# Shaping a nanobody against an Aequorivita DUF3244 protein

A methionine sits between a glutamine and a valine on one strand of our target, a DUF3244 domain-containing protein from Aequorivita. Its side chain is long, flexible and oily, while its backbone can offer hydrogen bonds.

The target sequence, possibly one domain of the protein: MKKLLTLIAFLLVSFVYGQENNNTDYSSTISMEPSEVSSSALLNFEFSDASTIKYIISRNDIDVSTKEISKNEGLQMVKADFSFLENGTYEIRFLIDEVEVKKIAFRKI

The starting nanobody (VHH): EVQLQASGGGFVQPGGSLRLSCAASGADFENAIFGWFRQAPGKEREFVSAIVDSRGIAHYYADSVKGRFTISRDNSKNTVYLQMNSLRAEDTATYYCAWSPGSYYGESKTYWGQGTQVTVSS

Co-folded model of the target and the binder:
Amino acid sequence: MKKLLTLIAFLLVSFVYGQENNNTDYSSTISMEPSEVSSSALLNFEFSDASTIKYIISRNDIDVSTKEISKNEGLQMVKADFSFLENGTYEIRFLIDEVEVKKIAFRKI
Amino acid sequence: EVQLQASGGGFVQPGGSLRLSCAASGADFENAIFGWFRQAPGKEREFVSAIVDSRGIAHYYADSVKGRFTISRDNSKNTVYLQMNSLRAEDTATYYCAWSPGSYYGESKTYWGQGTQVTVSS
């Protein structure tokens, strides 16, 4: 009886512990403001891990700019210069460890 | 060395107003990013507002505070303000001011002030 309850408790702890190993969801912690950009945008990285973040700006599936950010530990704000972009509709894609973790559509105006 | 002093928190009833201040020293005010973040107990720190440009033209707001909060700056006092109107219980948090250099490229380091507590309760 006691050994069975101990085994069940161990299995429950292991099950809960395994569920806590979820993948990091960066999509809710990366944002850009504003969505209609005249010259620059504010990029927010609202996660604690230090990371090398790459962003790629594209128009019609053609990459027009690539930049890297060496994010330190903690939340970070970055000012991104978009003044070189022609007016139009673009996408910015964020990559961590070469994996796309967020994609945002914006307009240059 | 960048130093930030946040103040102006307190207790307020729902619908009330508070004005937070963040005095900065050692910071380049011309092209810096000044931001406000907040953290409620048991939650992650979240973006509230930011102001870029020494003239205060570029302001940014989280959707949850748009129309209620206004960020501004006073360059003569090296101070950034957050005017918080129509406060709600969910605005209860420790508010932190943050500074980042105005670099468009490369590594950008964020400096943090001490928090100031805002409590919205009836």

All structures and outcomes here are computed, with no assay behind them. Numbering runs sequentially along each chain instead of following an antibody scheme. Each round mutates the incumbent, the best nanobody so far, and is compared with it. The starting design has no reliable modelled placement on the target.

## Round 1: A50P, A98R, Y105K

Combining A50P in CDR2 with A98R and Y105K in CDR3 gives a poorer predicted binder. Proline restricts the backbone and the other two add positive charge, but neither design docks convincingly, so contacts cannot explain the decline. The starting design stays.

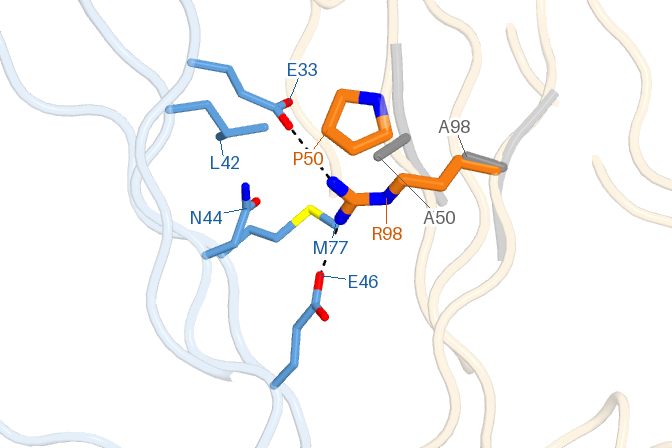
A98R and A50P near target Glu33, Leu42, Asn44, Glu46 and Met77, with the old binder laid onto the new pose (old side chains gray, new ones orange, target residues blue). These views use one predicted model apiece and draw its polar contacts as dashes; the description keeps to bonds found in a majority of the models.

## Round 2: I33V, Y104L, Y105H

With I33V in CDR1 and Y104L and Y105H in CDR3, the nanobody underperforms in silico. All three side chains shrink, and there is still no trustworthy interface to interpret. The mutations are dropped.

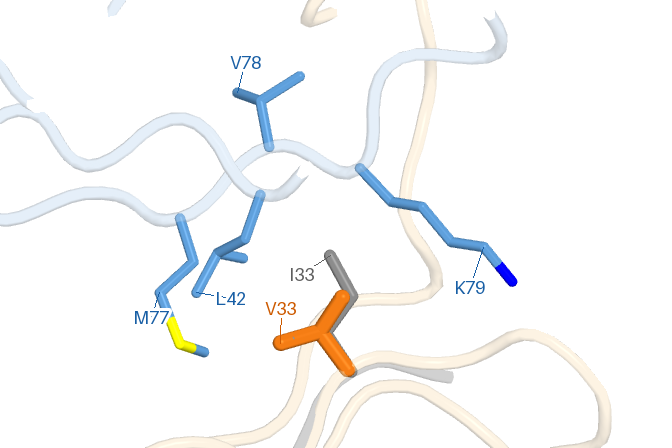
I33V with target Leu42, Met77, Val78 and Lys79.

## Round 3: A58E, T110S

A58E in CDR2 and T110S in CDR3 make the modelled interaction much stronger, and this variant becomes the incumbent. A credible pose appears. Glu58 lies against the target's Lys79 and forms a salt bridge, which alanine cannot do. Ser110 rests on the target's Leu75 and hydrogen-bonds to its backbone.

Serine keeps threonine's hydroxyl without the methyl group, which may ease a close approach. Either mutation, or both, could be responsible.

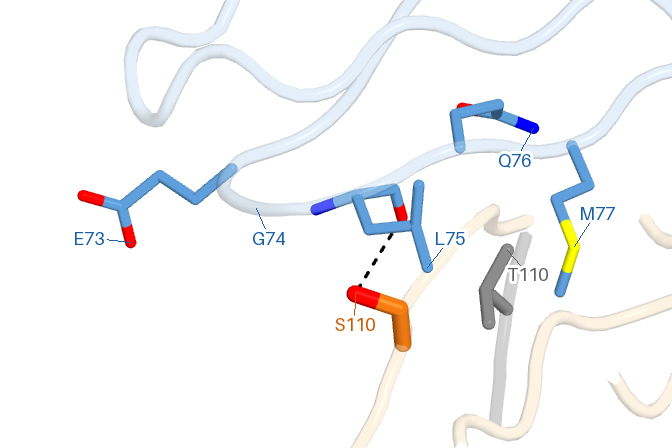
T110S beside the target stretch from Glu73 to Met77.

## Round 4: I33V, A50G, S100L

I33V, A50G and the CDR3 mutation S100L are together predicted to diminish binding sharply. In the incumbent, Ile33 packs against the target's Leu42 and Met77, and Ala50 grazes both. Ser100 sits on Met77 and hydrogen-bonds to its backbone.

The variant trims two hydrophobic side chains and removes that hydroxyl, any of which might explain why it no longer docks reliably. The incumbent stays.

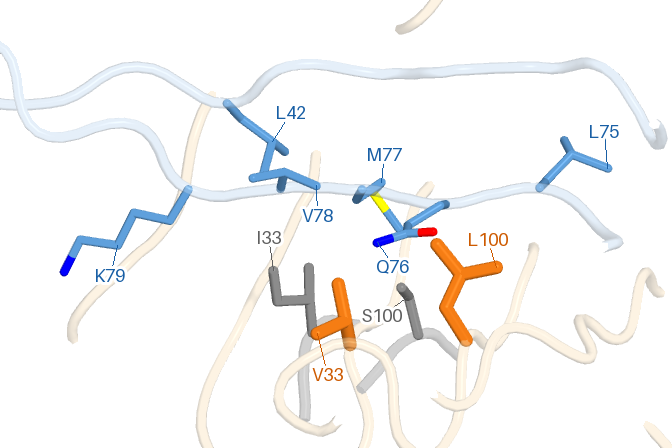
S100L and I33V with target Leu42 and Leu75 through Lys79.

## Round 5: A50Y, S100Y

Introducing A50Y and S100Y yields a far poorer predicted binder, with no dependable pose. Both small residues were already touching the target's Met77, so two aromatic rings may crowd it. Tyrosine has a hydroxyl, but probably too far out to replace serine's bond. Neither mutation is kept.

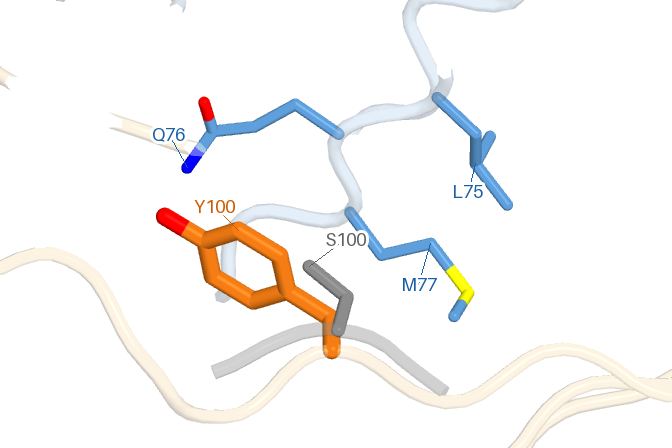
S100Y near target Leu75, Gln76 and Met77, with the variant laid onto the earlier design's pose.

## Round 6: F34I, S100F

The pairing of F34I in CDR1 with S100F underperforms badly in silico and is discarded. Phe34 only brushed the target's Met77, while Ser100 both packed and hydrogen-bonded there. Phenylalanine's side chain cannot make that bond, a plausible reason the placement becomes uncertain, though F34I may contribute.

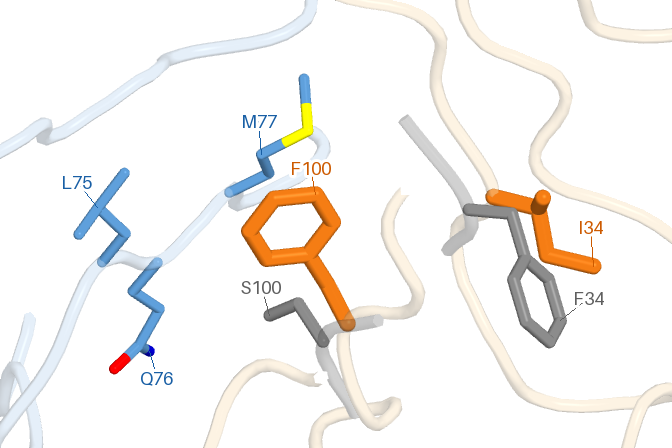
S100F and F34I with target Leu75, Gln76 and Met77.

## Round 7: F34A, S108I

After F34A and the CDR3 mutation S108I, the modelled interaction gets weaker. Ala34 loses phenylalanine's light touch on the target's Met77. Ser108 hydrogen-bonded to the target's Gln76 and, through its own backbone, to Asn72, whereas Ile108 merely skims both.

A branched hydrocarbon may be a poor match for these polar neighbours, although losing the ring at 34 could also matter. The incumbent holds.

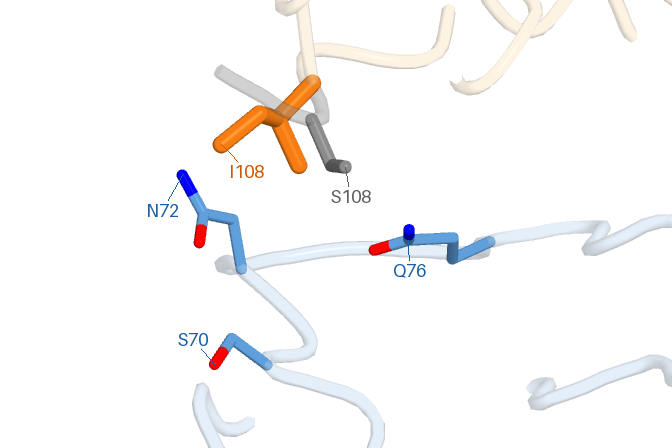
S108I with target Ser70, Asn72 and Gln76.

## Round 8: F34Y, S100Y, P101S

F34Y, S100Y and P101S make a much poorer predicted binder, without a convincing pose. All three original residues touched the target's Met77. A ring again displaces Ser100, and removing Pro101 may loosen CDR3 right beside it. The effects cannot be separated, and the variant is set aside.

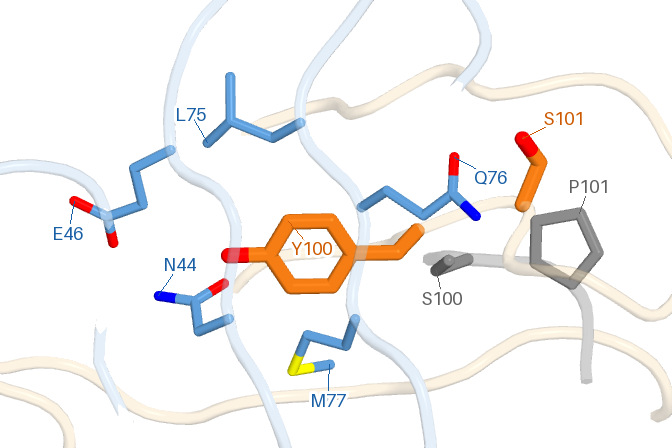
S100Y and P101S with target Asn44, Glu46 and Leu75 through Met77.

## Round 9: I57P, S108R

I57P in CDR2 together with S108R is predicted to boost binding, and both are carried forward. Position 57 has no persistent target contact before or after. Arg108 keeps the backbone hydrogen bond to the target's Asn72 but gives up the bond to Gln76, which therefore seems dispensable.

Elsewhere, the nanobody's Ile33 gains packing on the target's Val78, and Phe37 on the target's Asn44. The benefit may be indirect, perhaps a small adjustment in how the nanobody sits.

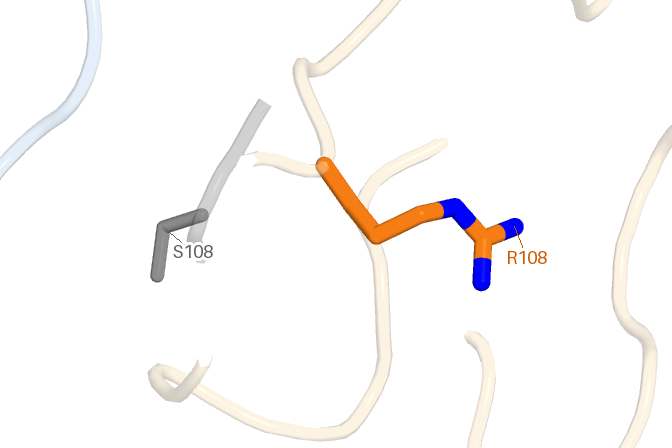
S108R, with the old binder laid onto the new pose and no target residue near enough to draw.

## Round 10: E58D, G102E, Y104K

The variant carrying E58D plus G102E and Y104K in CDR3 outperforms the incumbent in silico and replaces it. The shorter Asp58 loses the salt bridge to the target's Lys79. Glu102 lightly touches the target's Gln76, where glycine had no lasting contact, and position 104 stays out of contact.

The nanobody also gains hydrogen bonds from Tyr60 to the target's Ser40 and from the Pro101 backbone to Gln76, while Phe37 leaves Asn44. These bonds may outweigh the losses, but no single mutation can take the credit.

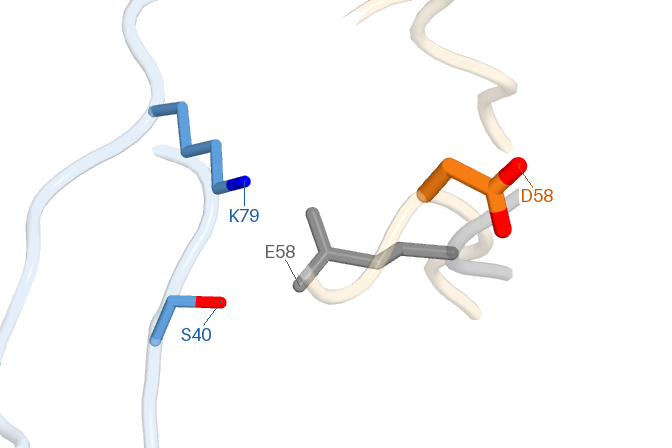
E58D with target Ser40 and Lys79.

## Round 11: I33S, S100M, S103Y

With I33S, S100M and the CDR3 mutation S103Y, the modelled interaction weakens greatly. Ser33 only grazes the target's Met77, where isoleucine packed on it and Leu42. Met100 spreads over the target's Leu75, Gln76 and Met77 but loses the hydrogen bond to the backbone. Tyr103 packs on the target's Asn72, replacing serine's faint contacts with Ser70, Gln76 and Val78.

The nanobody also loses Phe37's packing on Met77 and Pro101's bond to Gln76. The new packing apparently cannot compensate, and the incumbent stays.

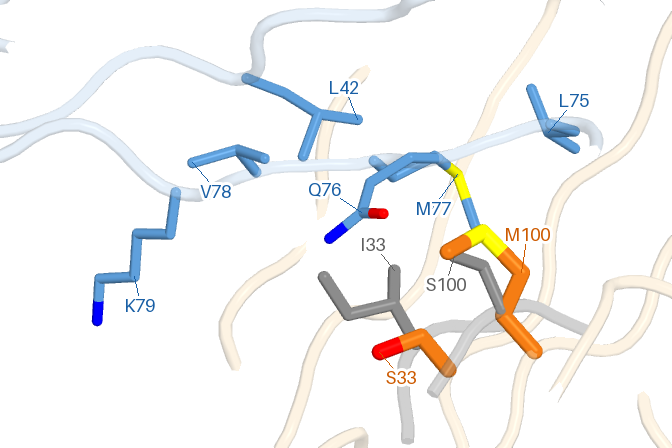
S100M and I33S with target Leu42 and Leu75 through Lys79.

## Round 12: D58E, S100K

Applying D58E and S100K produces a far poorer predicted binder, which is not kept. Lys100 still packs on the target's Met77 and bonds to its backbone, but the pose shifts. Glu58 now hydrogen-bonds to the target's Ser39, and the nanobody's Phe47 picks up the target's Glu46 while Val52 and Ser54 reach Lys79.

Three framework links disappear: Arg45's salt bridge with the target's Glu46, Tyr60's hydrogen bond to Ser40 and Asp63's to Ser35. Glu58 featured in earlier incumbents, so lysine's length is the likelier cause. A hydrogen bond at 100 seems insufficient without a compact side chain.

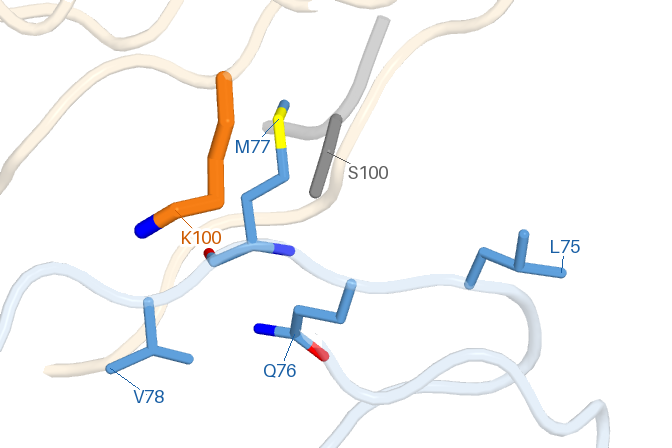
S100K with target Leu75 through Val78.

## Round 13: F29L, S100K, E107Q

F29L in CDR1, with S100K and E107Q in CDR3, is predicted to diminish binding severely. Phe29 had no regular target contact and Glu107 barely reached the target's Asn72. That leaves the replacement of Ser100 on Met77 as the main suspect for the loss of a reliable pose, though it is not isolated. The incumbent remains.

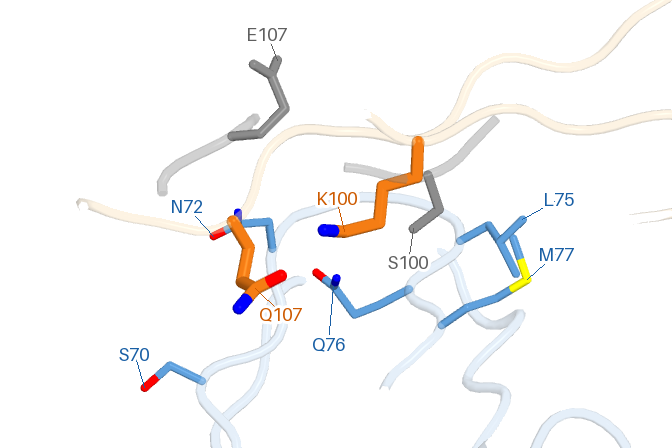
E107Q and S100K near target Ser70, Asn72 and Leu75 through Met77, with the variant laid onto the earlier design's pose.

## Round 14: G35R, G106K

With G35R in CDR1 and G106K in CDR3, the design underperforms heavily in silico and no longer docks credibly. Gly35 lay just against the target's Met77, and Gly106 against Asn72. Long, charged side chains may not fit there, or the backbone may need glycine's flexibility. Both glycines are retained.

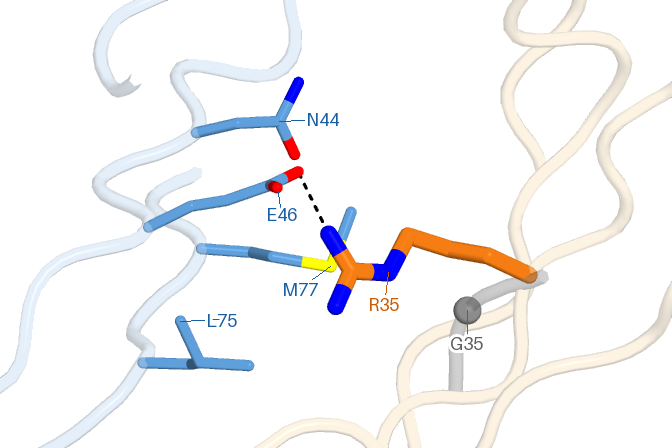
G35R with target Asn44, Glu46, Leu75 and Met77.

## Round 15: F34L, S110I

The modelled interaction becomes much weaker with F34L and S110I, so both are dropped. Phe34 skimmed the target's Met77, and Ser110 packed and hydrogen-bonded at Leu75. Isoleucine lacks the hydroxyl and branches near the backbone, like the original threonine. Neither residue at 110 has come with a reliable pose, which hints at a tight fit, though F34L clouds the comparison.

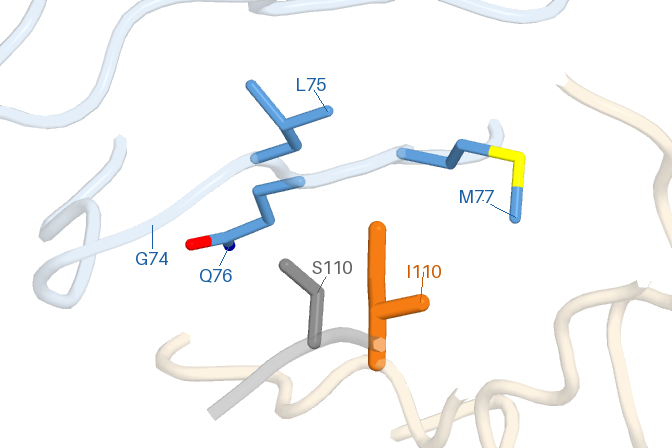
S110I with target Gly74 through Met77.

## Round 16: R55K, G56S

R55K and G56S in CDR2 leave predicted binding about the same. Neither position holds a steady target contact in either design, which probably explains the tolerance. The incumbent keeps its place.

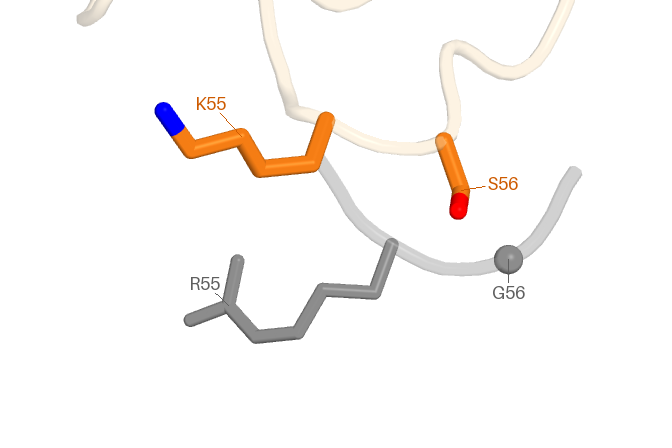
R55K and G56S, with the old binder laid onto the new pose and no target residue near enough to draw.

## Round 17: P57D, S103H

Combining P57D and S103H makes little difference in silico, and the incumbent stays. Asp57, like proline, has no lasting target contact. His103 packs on the target's Ile69, Ser70 and Val78, where serine only brushed the surface. Why this extra packing brings no gain is unclear from the contacts.

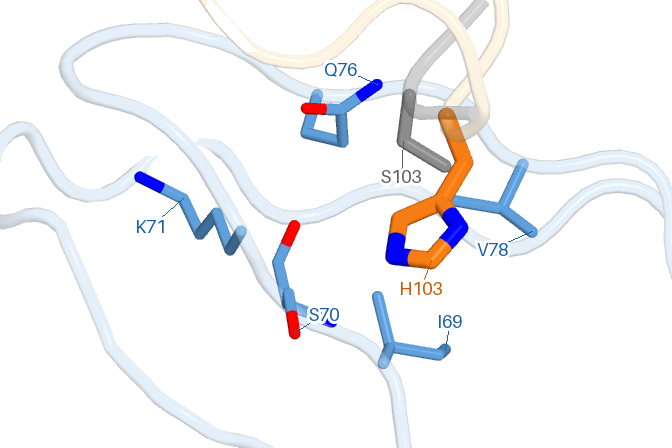
S103H with target Ile69, Ser70, Lys71, Gln76 and Val78.

## What this target wants

The best design comes from round 10 and carries I57P, A58D, G102E, Y104K, S108R and T110S. It is a far better predicted binder than the start, although its interface is modelled with only moderate confidence.

Its sequence: EVQLQASGGGFVQPGGSLRLSCAASGADFENAIFGWFRQAPGKEREFVSAIVDSRGPDHYYADSVKGRFTISRDNSKNTVYLQMNSLRAEDTATYYCAWSPESKYGERKSYWGQGTQVTVSS

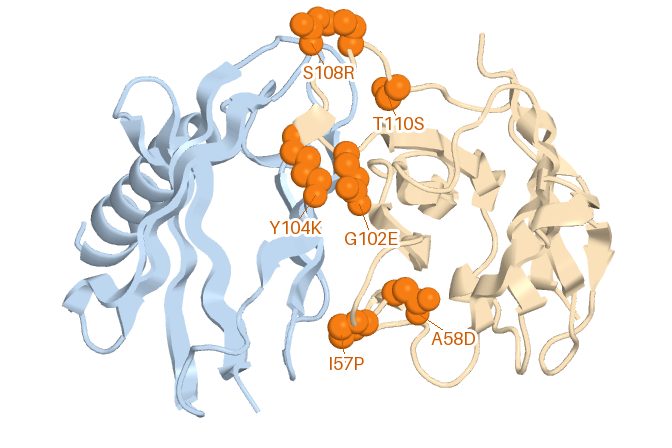
The whole final complex, with the target pale blue, the binder pale orange and side chains that differ from the start as orange spheres.

The predictions favor hydrophobic cover for the target's Leu42, Leu75 and Met77, supplied by the nanobody's Ile33, Phe37, Phe47, Tyr60 and Trp112. They also favor small hydroxyl side chains at 100 and 110, which hydrogen-bond to the backbone of Met77 and Leu75. Between those two target residues, Gln76 bonds to the backbone of the nanobody's Pro101.

The framework adds polar links: Arg45 pairs with the target's Glu46, Tyr60 bonds to Ser40, and Asp63 bonds to Ser35 despite lying near the like-charged Glu33. These framework positions were never mutated, so their preferences are inferred from contacts alone. Nanobody positions 55 to 57 look tolerant, and the salt bridge to the target's Lys79 appears optional.

The predictions disfavor enlarging Ser100 or Ser110, shrinking Ile33, replacing Phe34, and putting long, charged residues in place of Gly35 and Gly106. Each warning comes from combined mutations, with the most consistent evidence pointing to keeping serine at 100.